# Side-chain edits in a minibinder against ribosomal protein bL21

The starting design is an 85-residue helical minibinder that lays its third helix across the strands of bacterial large ribosomal subunit protein bL21. All structures and binding outcomes here are computed, and none has been checked by experiment.

Target sequence: MYAVIKTGGKQYKVQPNDLVEVERIKGEPGTKIVFGEVLAIGDTGKIEVGSPFIKDSSVEAEIVDQYRGEKLTVFKMKRRKSYRRKKGHRQEITQVKINSIKN

Starting binder: SEEMRRLMSIGSSAAEAKRARGVSEGDALLVYTIIMLALYEVPGHPMEEVLRVLEERARRDLLPHEYEKHKGLMREIVREAYASQ

Computed backbone of the complex, before any changes:
Amino acid sequence: MYAVIKTGGKQYKVQPNDLVEVERIKGEPGTKIVFGEVLAIGDTGKIEVGSPFIKDSSVEAEIVDQYRGEKLTVFKMKRRKSYRRKKGHRQEITQVKINSIKN
Amino acid sequence: SEEMRRLMSIGSSAAEAKRARGVSEGDALLVYTIIMLALYEVPGHPMEEVLRVLEERARRDLLPHEYEKHKGLMREIVREAYASQ
């Protein structure tokens, strides 16, 4: 069984026991969270798609880590303004474990 | 209605892509979902407008690696659905 959820402006395909990196969600590791914006649920060739969200559905998850992840590369000008140099810039990431899909 | 027929055709095309191309069930669901959402935005469902909205939504709403992985399949499914009319 899979679900497609929307969180932080992005769509994620998830199933139970997945570890998923999403945009920062407030909470310490161990915090239980519920994703209520479920766009679709699929199980063994059966597909349900919301309009846009499936009524009375949710994905239960738990925060397992908080960190800064993927870097945005920034070029910097050097003397004489012709030199460029990479500089990393990180987004805040929450890693969650998917526990169950409620439909 | 023409809208209902298109929706049914896209569902069939997604199932065929899963079987014929070995696309995982999760990936098929992700692709079908973004296509259906694009269809909901386009009145009358002309193919070129659906493809344009699909591209915009996919770039905006999918993770970059999912977009790159599936961008061709998404377009192909839509084109096949319209061709099967």

On binder helix 3, Leu29 sits among target Tyr2, Ala3, Val4, Ala40, Ile41, Gly42 and Ile47. Binder Tyr32, Thr33, Met36 and Leu37 extend this nonpolar contact toward target Leu39, Val49 and Pro52. Binder Asp27 and Glu66 pair with target Lys13, while the end of helix 4 makes backbone hydrogen bonds with target Lys10 and Gln11.

Each step edits the template, the best design so far. Residues belong to the binder unless marked as the target's.

## Tyr40Gln

Tyr40Gln seems to enhance predicted affinity greatly. On helix 3, the tyrosine only grazes target Gly50 and Ser51, whereas glutamine hydrogen-bonds to that glycine's backbone. A flexible polar side chain probably suits this loop better than a rigid ring. Glu25 loses its hydrogen bond to target Gly45, but the variant becomes the template.

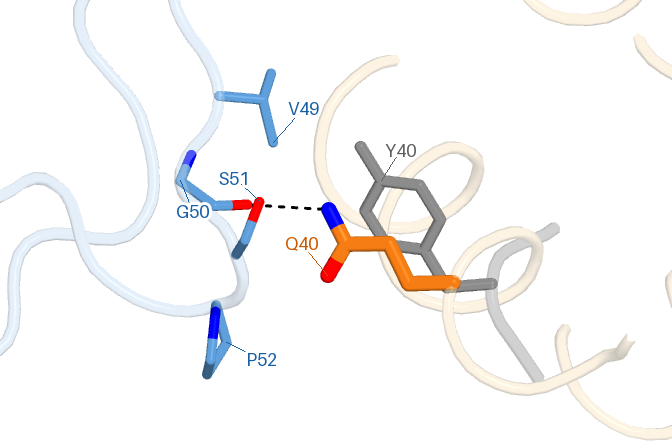
Tyr40Gln beside target Val49 to Pro52, with the old side chain gray, the new one orange and target residues blue. Only one of the repeated predictions is pictured each time, with dashes for its possible hydrogen bonds; some don't hold up in repeat predictions, and the text doesn't count them.

## Ile34Asn/Asp61Glu

Once Ile34Asn/Asp61Glu is introduced, the modelled interaction strengthens. On helix 3, Asn34 replaces a marginal contact with a hydrogen bond to target Gln11. On helix 4, Glu61 keeps the backbone pairing with target Gln11, adds another hydrogen bond to it and forms a salt bridge with target Lys6, plausibly through its longer reach. Either edit could supply the gain, and both are carried forward.

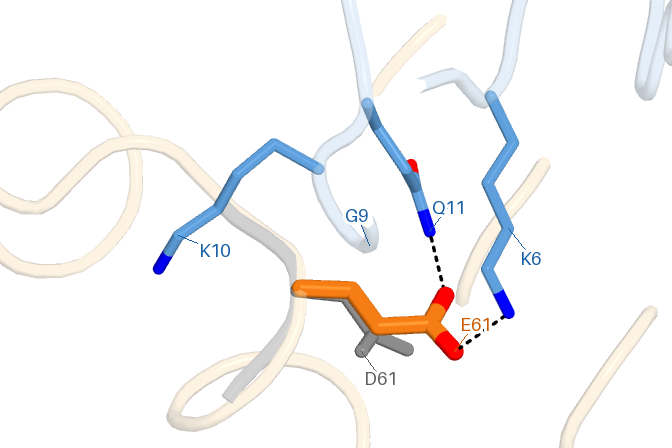
Asp61Glu with target Lys6, Gly9, Lys10 and Gln11.

## Leu29Tyr/Leu62Ser

Against the template, the Leu29Tyr/Leu62Ser variant is predicted to bind far more weakly. Tyr29 leaves the leucine's nonpolar pocket to lie against target Tyr2 and Lys13, and loop residue 62 no longer rests on target Gln11. The binder shifts, breaking Asp27's salt bridge and Arg60's backbone bond to target Lys10. The ring may be too large for the pocket, though serine may share the blame. Neither edit is kept.

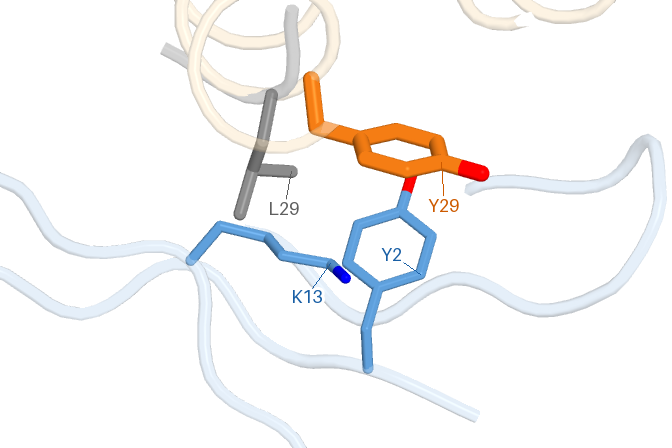
Leu29Tyr near target Tyr2 and Lys13, with the old binder laid onto the new pose.

## Ser12Trp/Met36Leu

If the binder undergoes Ser12Trp/Met36Leu, the complex is expected to form about as readily. Trp12 on helix 1 leans on target Ile47, which serine scarcely reaches, and Leu36 covers target Val49 as methionine does. Leu29 loses touch with target Ala40. The added bulk brings no evident net benefit, and the template stands.

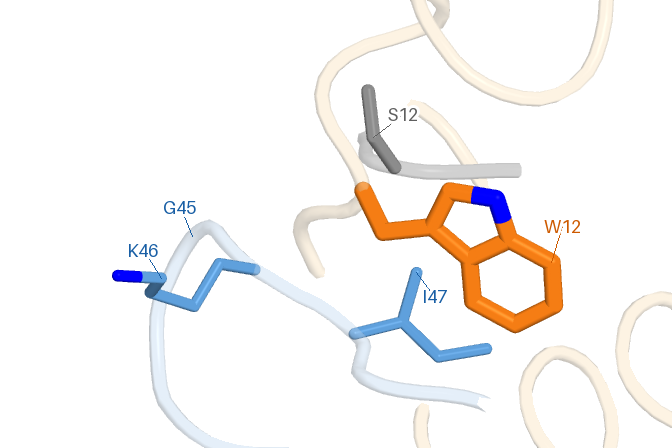
Ser12Trp beside target Gly45, Lys46 and Ile47.

## Ala14Thr/Leu29Val

Ala14Thr/Leu29Val seems to leave computed affinity intact. Position 14 on helix 2 goes from faint contact to nothing steady. Val29 retains only target Gly42 and Ile47, and Glu66's salt bridge lapses. A smaller aliphatic residue apparently suffices in the pocket, but the edits are not adopted.

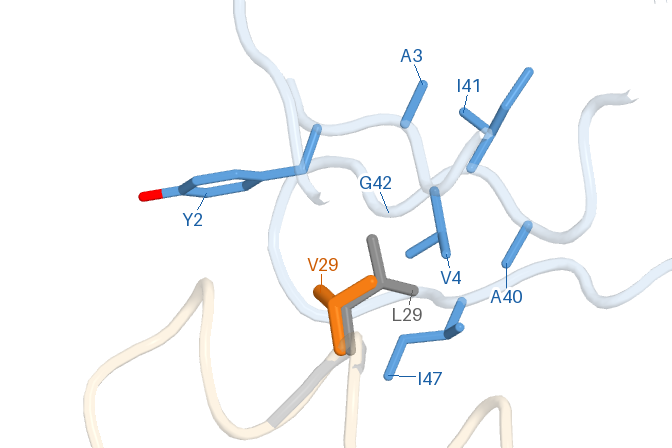
Leu29Val among target Tyr2 to Val4, Ala40 to Gly42, and Ile47.

## Asn34Trp

With Asn34Trp in place, the predicted interaction weakens sharply. The hydrogen bond to target Gln11 disappears, tryptophan finds no stable partner, and Glu61 stops packing against target Lys6. This lone edit suggests that a bulky ring disrupts the polar cluster. Asn34 stays.

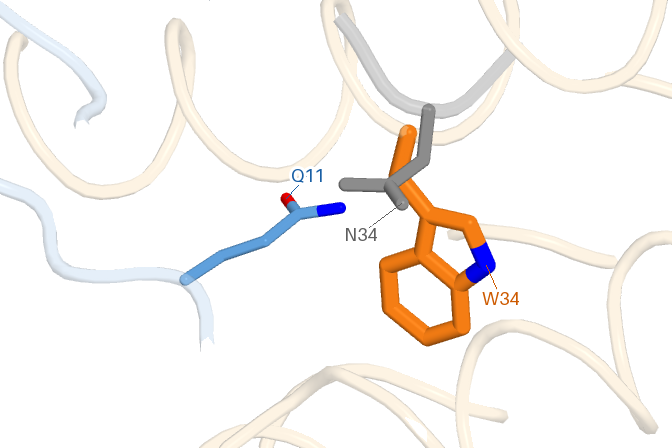
Asn34Trp next to target Gln11.

## Tyr32Trp/Asn34Gln

The Tyr32Trp/Asn34Gln variant and the template are predicted to bind about equally. Trp32 holds target Ile47 but gives up target Val49, while Gln34 preserves the hydrogen bond to target Gln11. An amide of either length appears to serve at position 34. The template is unchanged.

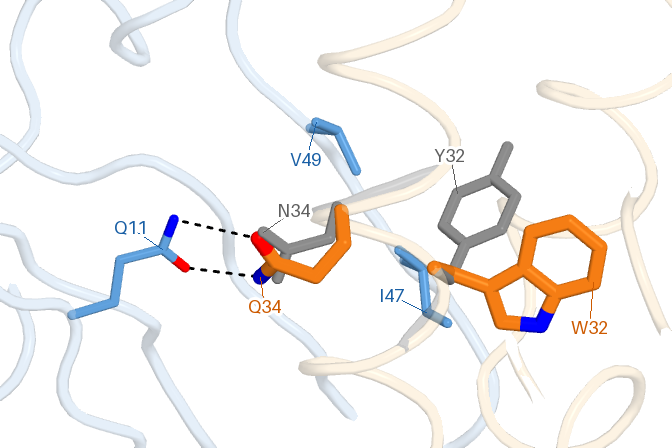
Tyr32Trp/Asn34Gln with target Gln11, Ile47 and Val49.

## Leu29Glu/Leu37Phe

After Leu29Glu/Leu37Phe, the complex is expected to form much less readily. Glu29 turns from the pocket to pair with target Lys13, which Asp27 loses. Phe37 keeps target Leu39 but trades target Pro52 for Val49. The binder moves, and Gln40's bond to target Gly50 breaks. The cost of burying a charge is a likely cause, although the edits are not separated. Both are dropped.

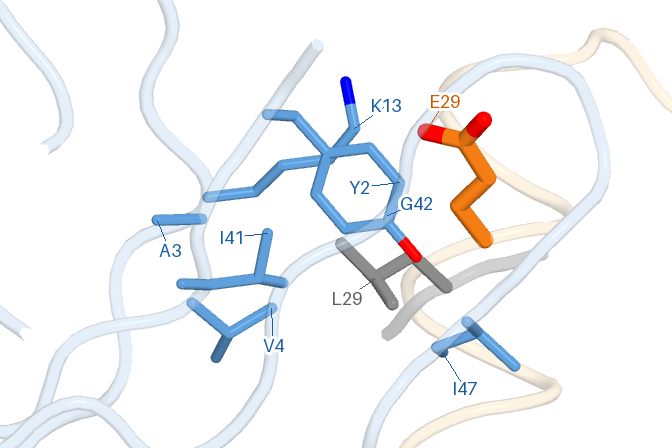
Leu29Glu with target residues including Tyr2, Val4, Lys13 and Ile47.

## Ser13Ala/Gln40Arg

Ser13Ala/Gln40Arg appears to leave predicted affinity much as it is. Loop residue 13 loses only a glancing contact with target Gly45. Arg40 keeps the bond to the target's Gly50 backbone and adds others to its Val49 backbone and Ser51. These yield no net gain, perhaps because exposed hydrogen bonds compete with water. The template keeps Ser13 and Gln40.

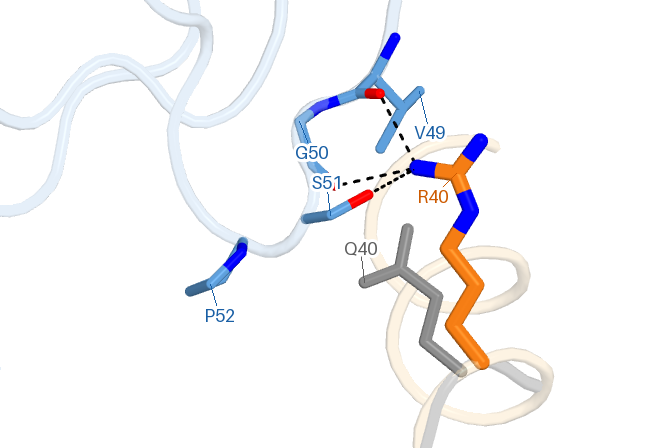
Gln40Arg beside target Val49, Gly50, Ser51 and Pro52.

## Tyr32Asp/Thr33Trp

Once Tyr32Asp/Thr33Trp is introduced, the computed interaction weakens greatly. Asp32 hardly reaches target Ile47, where tyrosine covers both it and target Val49. Trp33 spreads from target Ala40 onto target Leu39 and Val49, while Leu37 loses its packing and Gln40 its hydrogen bond. Lost nonpolar cover and crowding along helix 3 could both contribute. The pair is set aside.

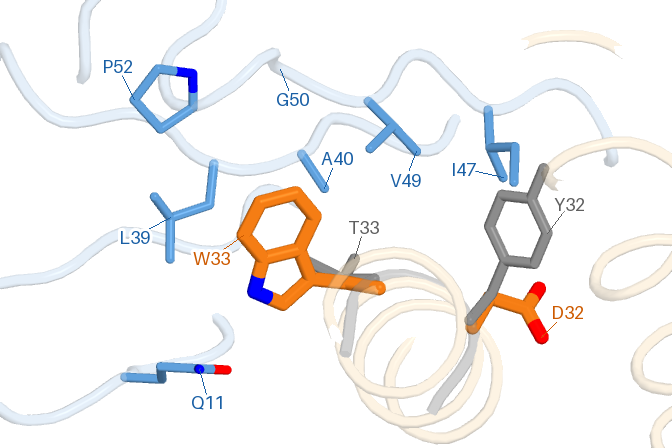
Tyr32Asp/Thr33Trp with target residues including Leu39, Ala40, Ile47 and Val49.

## Glu25Ala/Glu66Asp

Compared with the template, the Glu25Ala/Glu66Asp variant has about the same predicted affinity. Ala25 on helix 3 settles against target Tyr2, which glutamate only brushes. The shorter Asp66 on helix 5 loses the salt bridge to target Lys13, so that bridge seems either dispensable or offset by new packing. Neither edit is retained.

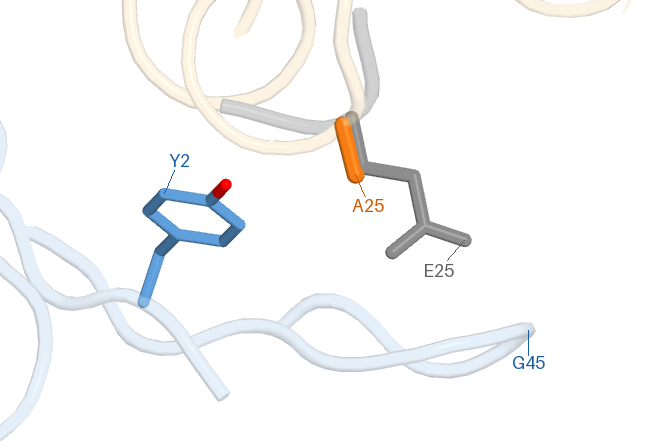
Glu25Ala near target Tyr2 and Gly45.

## Arg57Lys

If the binder takes Arg57Lys, the complex is predicted to form about as readily. Arg57 on helix 4 puts a positive charge near target Lys6, whereas lysine makes no lasting contact. Any repulsion relieved is probably small, and Arg57 remains.

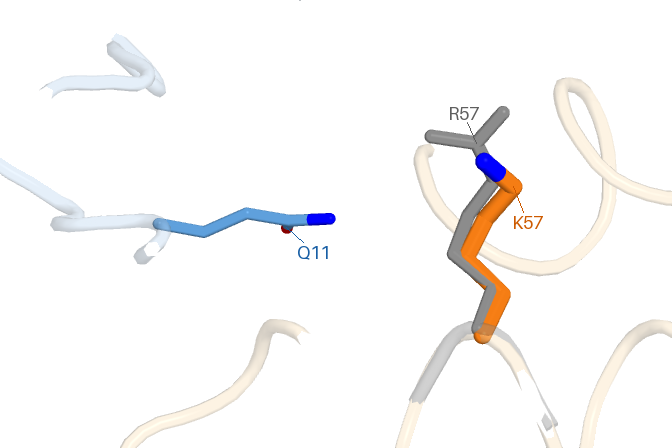
Arg57Lys with target Gln11.

## Ala14Ser

Ala14Ser seems to preserve modelled affinity. Alanine skims target Gly45 and Ile47, and serine has no steady partner. Like the threonine variant, this points to a peripheral position. The template keeps alanine.

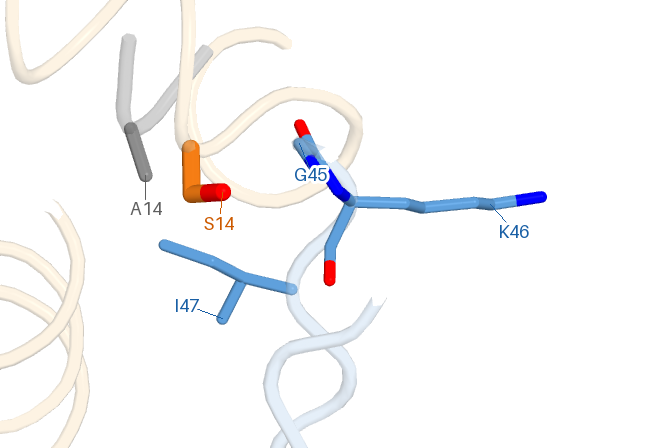
Ala14Ser beside target Gly45, Lys46 and Ile47.

## Asp27Gln/Leu62His

With Asp27Gln/Leu62His introduced, the predicted interaction becomes far weaker. Neutral Gln27 on helix 3 loses the salt bridge to target Lys13, and His62 swaps packing against target Gln11 for a hydrogen bond. Leu29 also slips from target Ala3, Val4 and Ala40. The bridge may help seat helix 3, but histidine's share is unknown. Both edits are discarded.

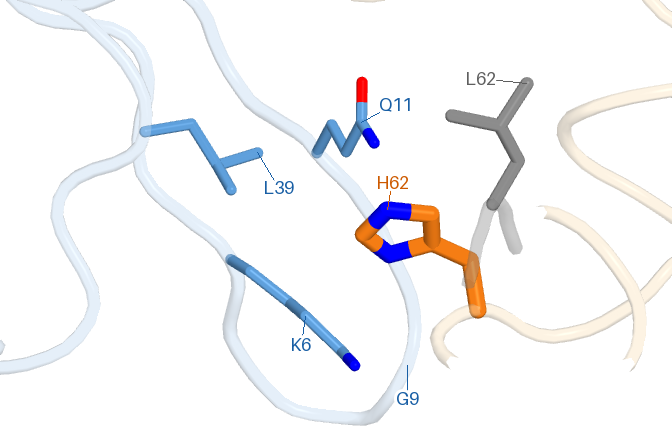
Leu62His with target Lys6, Gly9, Gln11 and Leu39, the old binder laid onto the new pose.

## Leu29Asn/Glu66Asn

Set against the template, the Leu29Asn/Glu66Asn variant is predicted to bind more weakly. Asn29 touches and hydrogen-bonds to target Tyr2 but abandons the rest of the pocket. Positions 27 and 66 both lose their bridges to target Lys13. Since other variants tolerate losing Glu66's bridge, polarity at position 29 is the likelier cause. The template stands.

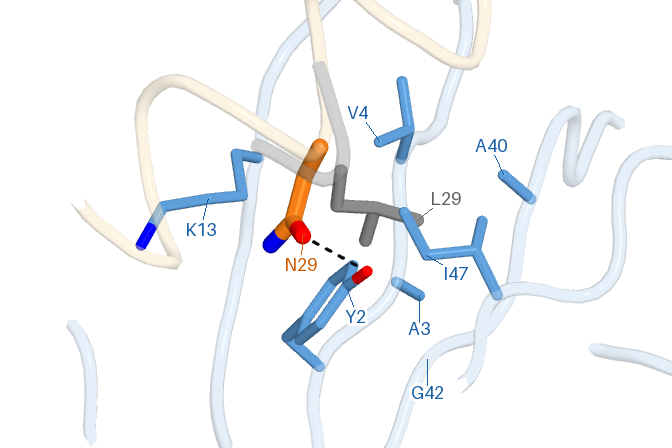
Leu29Asn with target residues including Tyr2, Val4, Lys13 and Ile47.

## Leu63Met

Given Leu63Met, the complex is expected to form about as readily. Both side chains lie against target Lys10 and Tyr12 from a binder loop, so similarly sized nonpolar residues seem interchangeable here. Leu63 stays.

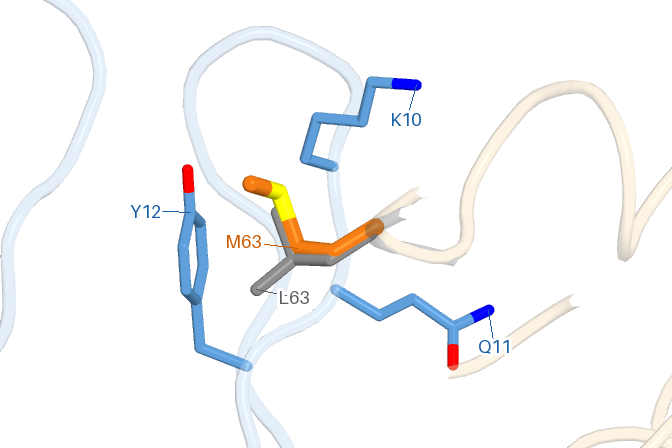
Leu63Met beside target Lys10, Gln11 and Tyr12.

## The resulting design

The best design overall is Ile34Asn/Tyr40Gln/Asp61Glu. It is predicted to bind far better than the start, with a confidently modelled interface.

Final binder: SEEMRRLMSIGSSAAEAKRARGVSEGDALLVYTNIMLALQEVPGHPMEEVLRVLEERARRELLPHEYEKHKGLMREIVREAYASQ

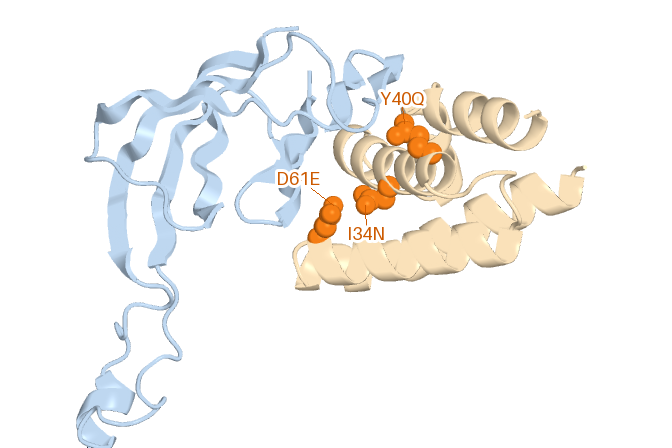
The final complex, with the target pale blue, the binder pale orange and side chains that differ from the start as orange spheres.

## What this target wants

The predictions favor an aliphatic residue, leucine or valine, at binder position 29, facing the pocket around target Val4 and Ile47. Variants with tyrosine, glutamate or asparagine there all fare worse, though each carries a second edit. Along the same helix, the favored designs have an aromatic residue at 32, a compact threonine at 33, methionine or leucine at 36 and leucine at 37.

Around this nonpolar strip, the predictions favor polar partners. Position 40 suits glutamine or arginine, which can reach the backbone of target Gly50. An amide at 34 together with glutamate at 61 engages target Gln11 and Lys6. Asp27 is worth keeping opposite target Lys13, since every variant losing that bridge is predicted to bind more weakly. Leu62 is also best left alone, although neither residue is tested in isolation.

Positions 12, 13, 14, 25, 57, 63 and 66 tolerate the edits tried. The predictions argue against tryptophan at 34, charge or polarity at 29, and aspartate at 32 combined with tryptophan at 33.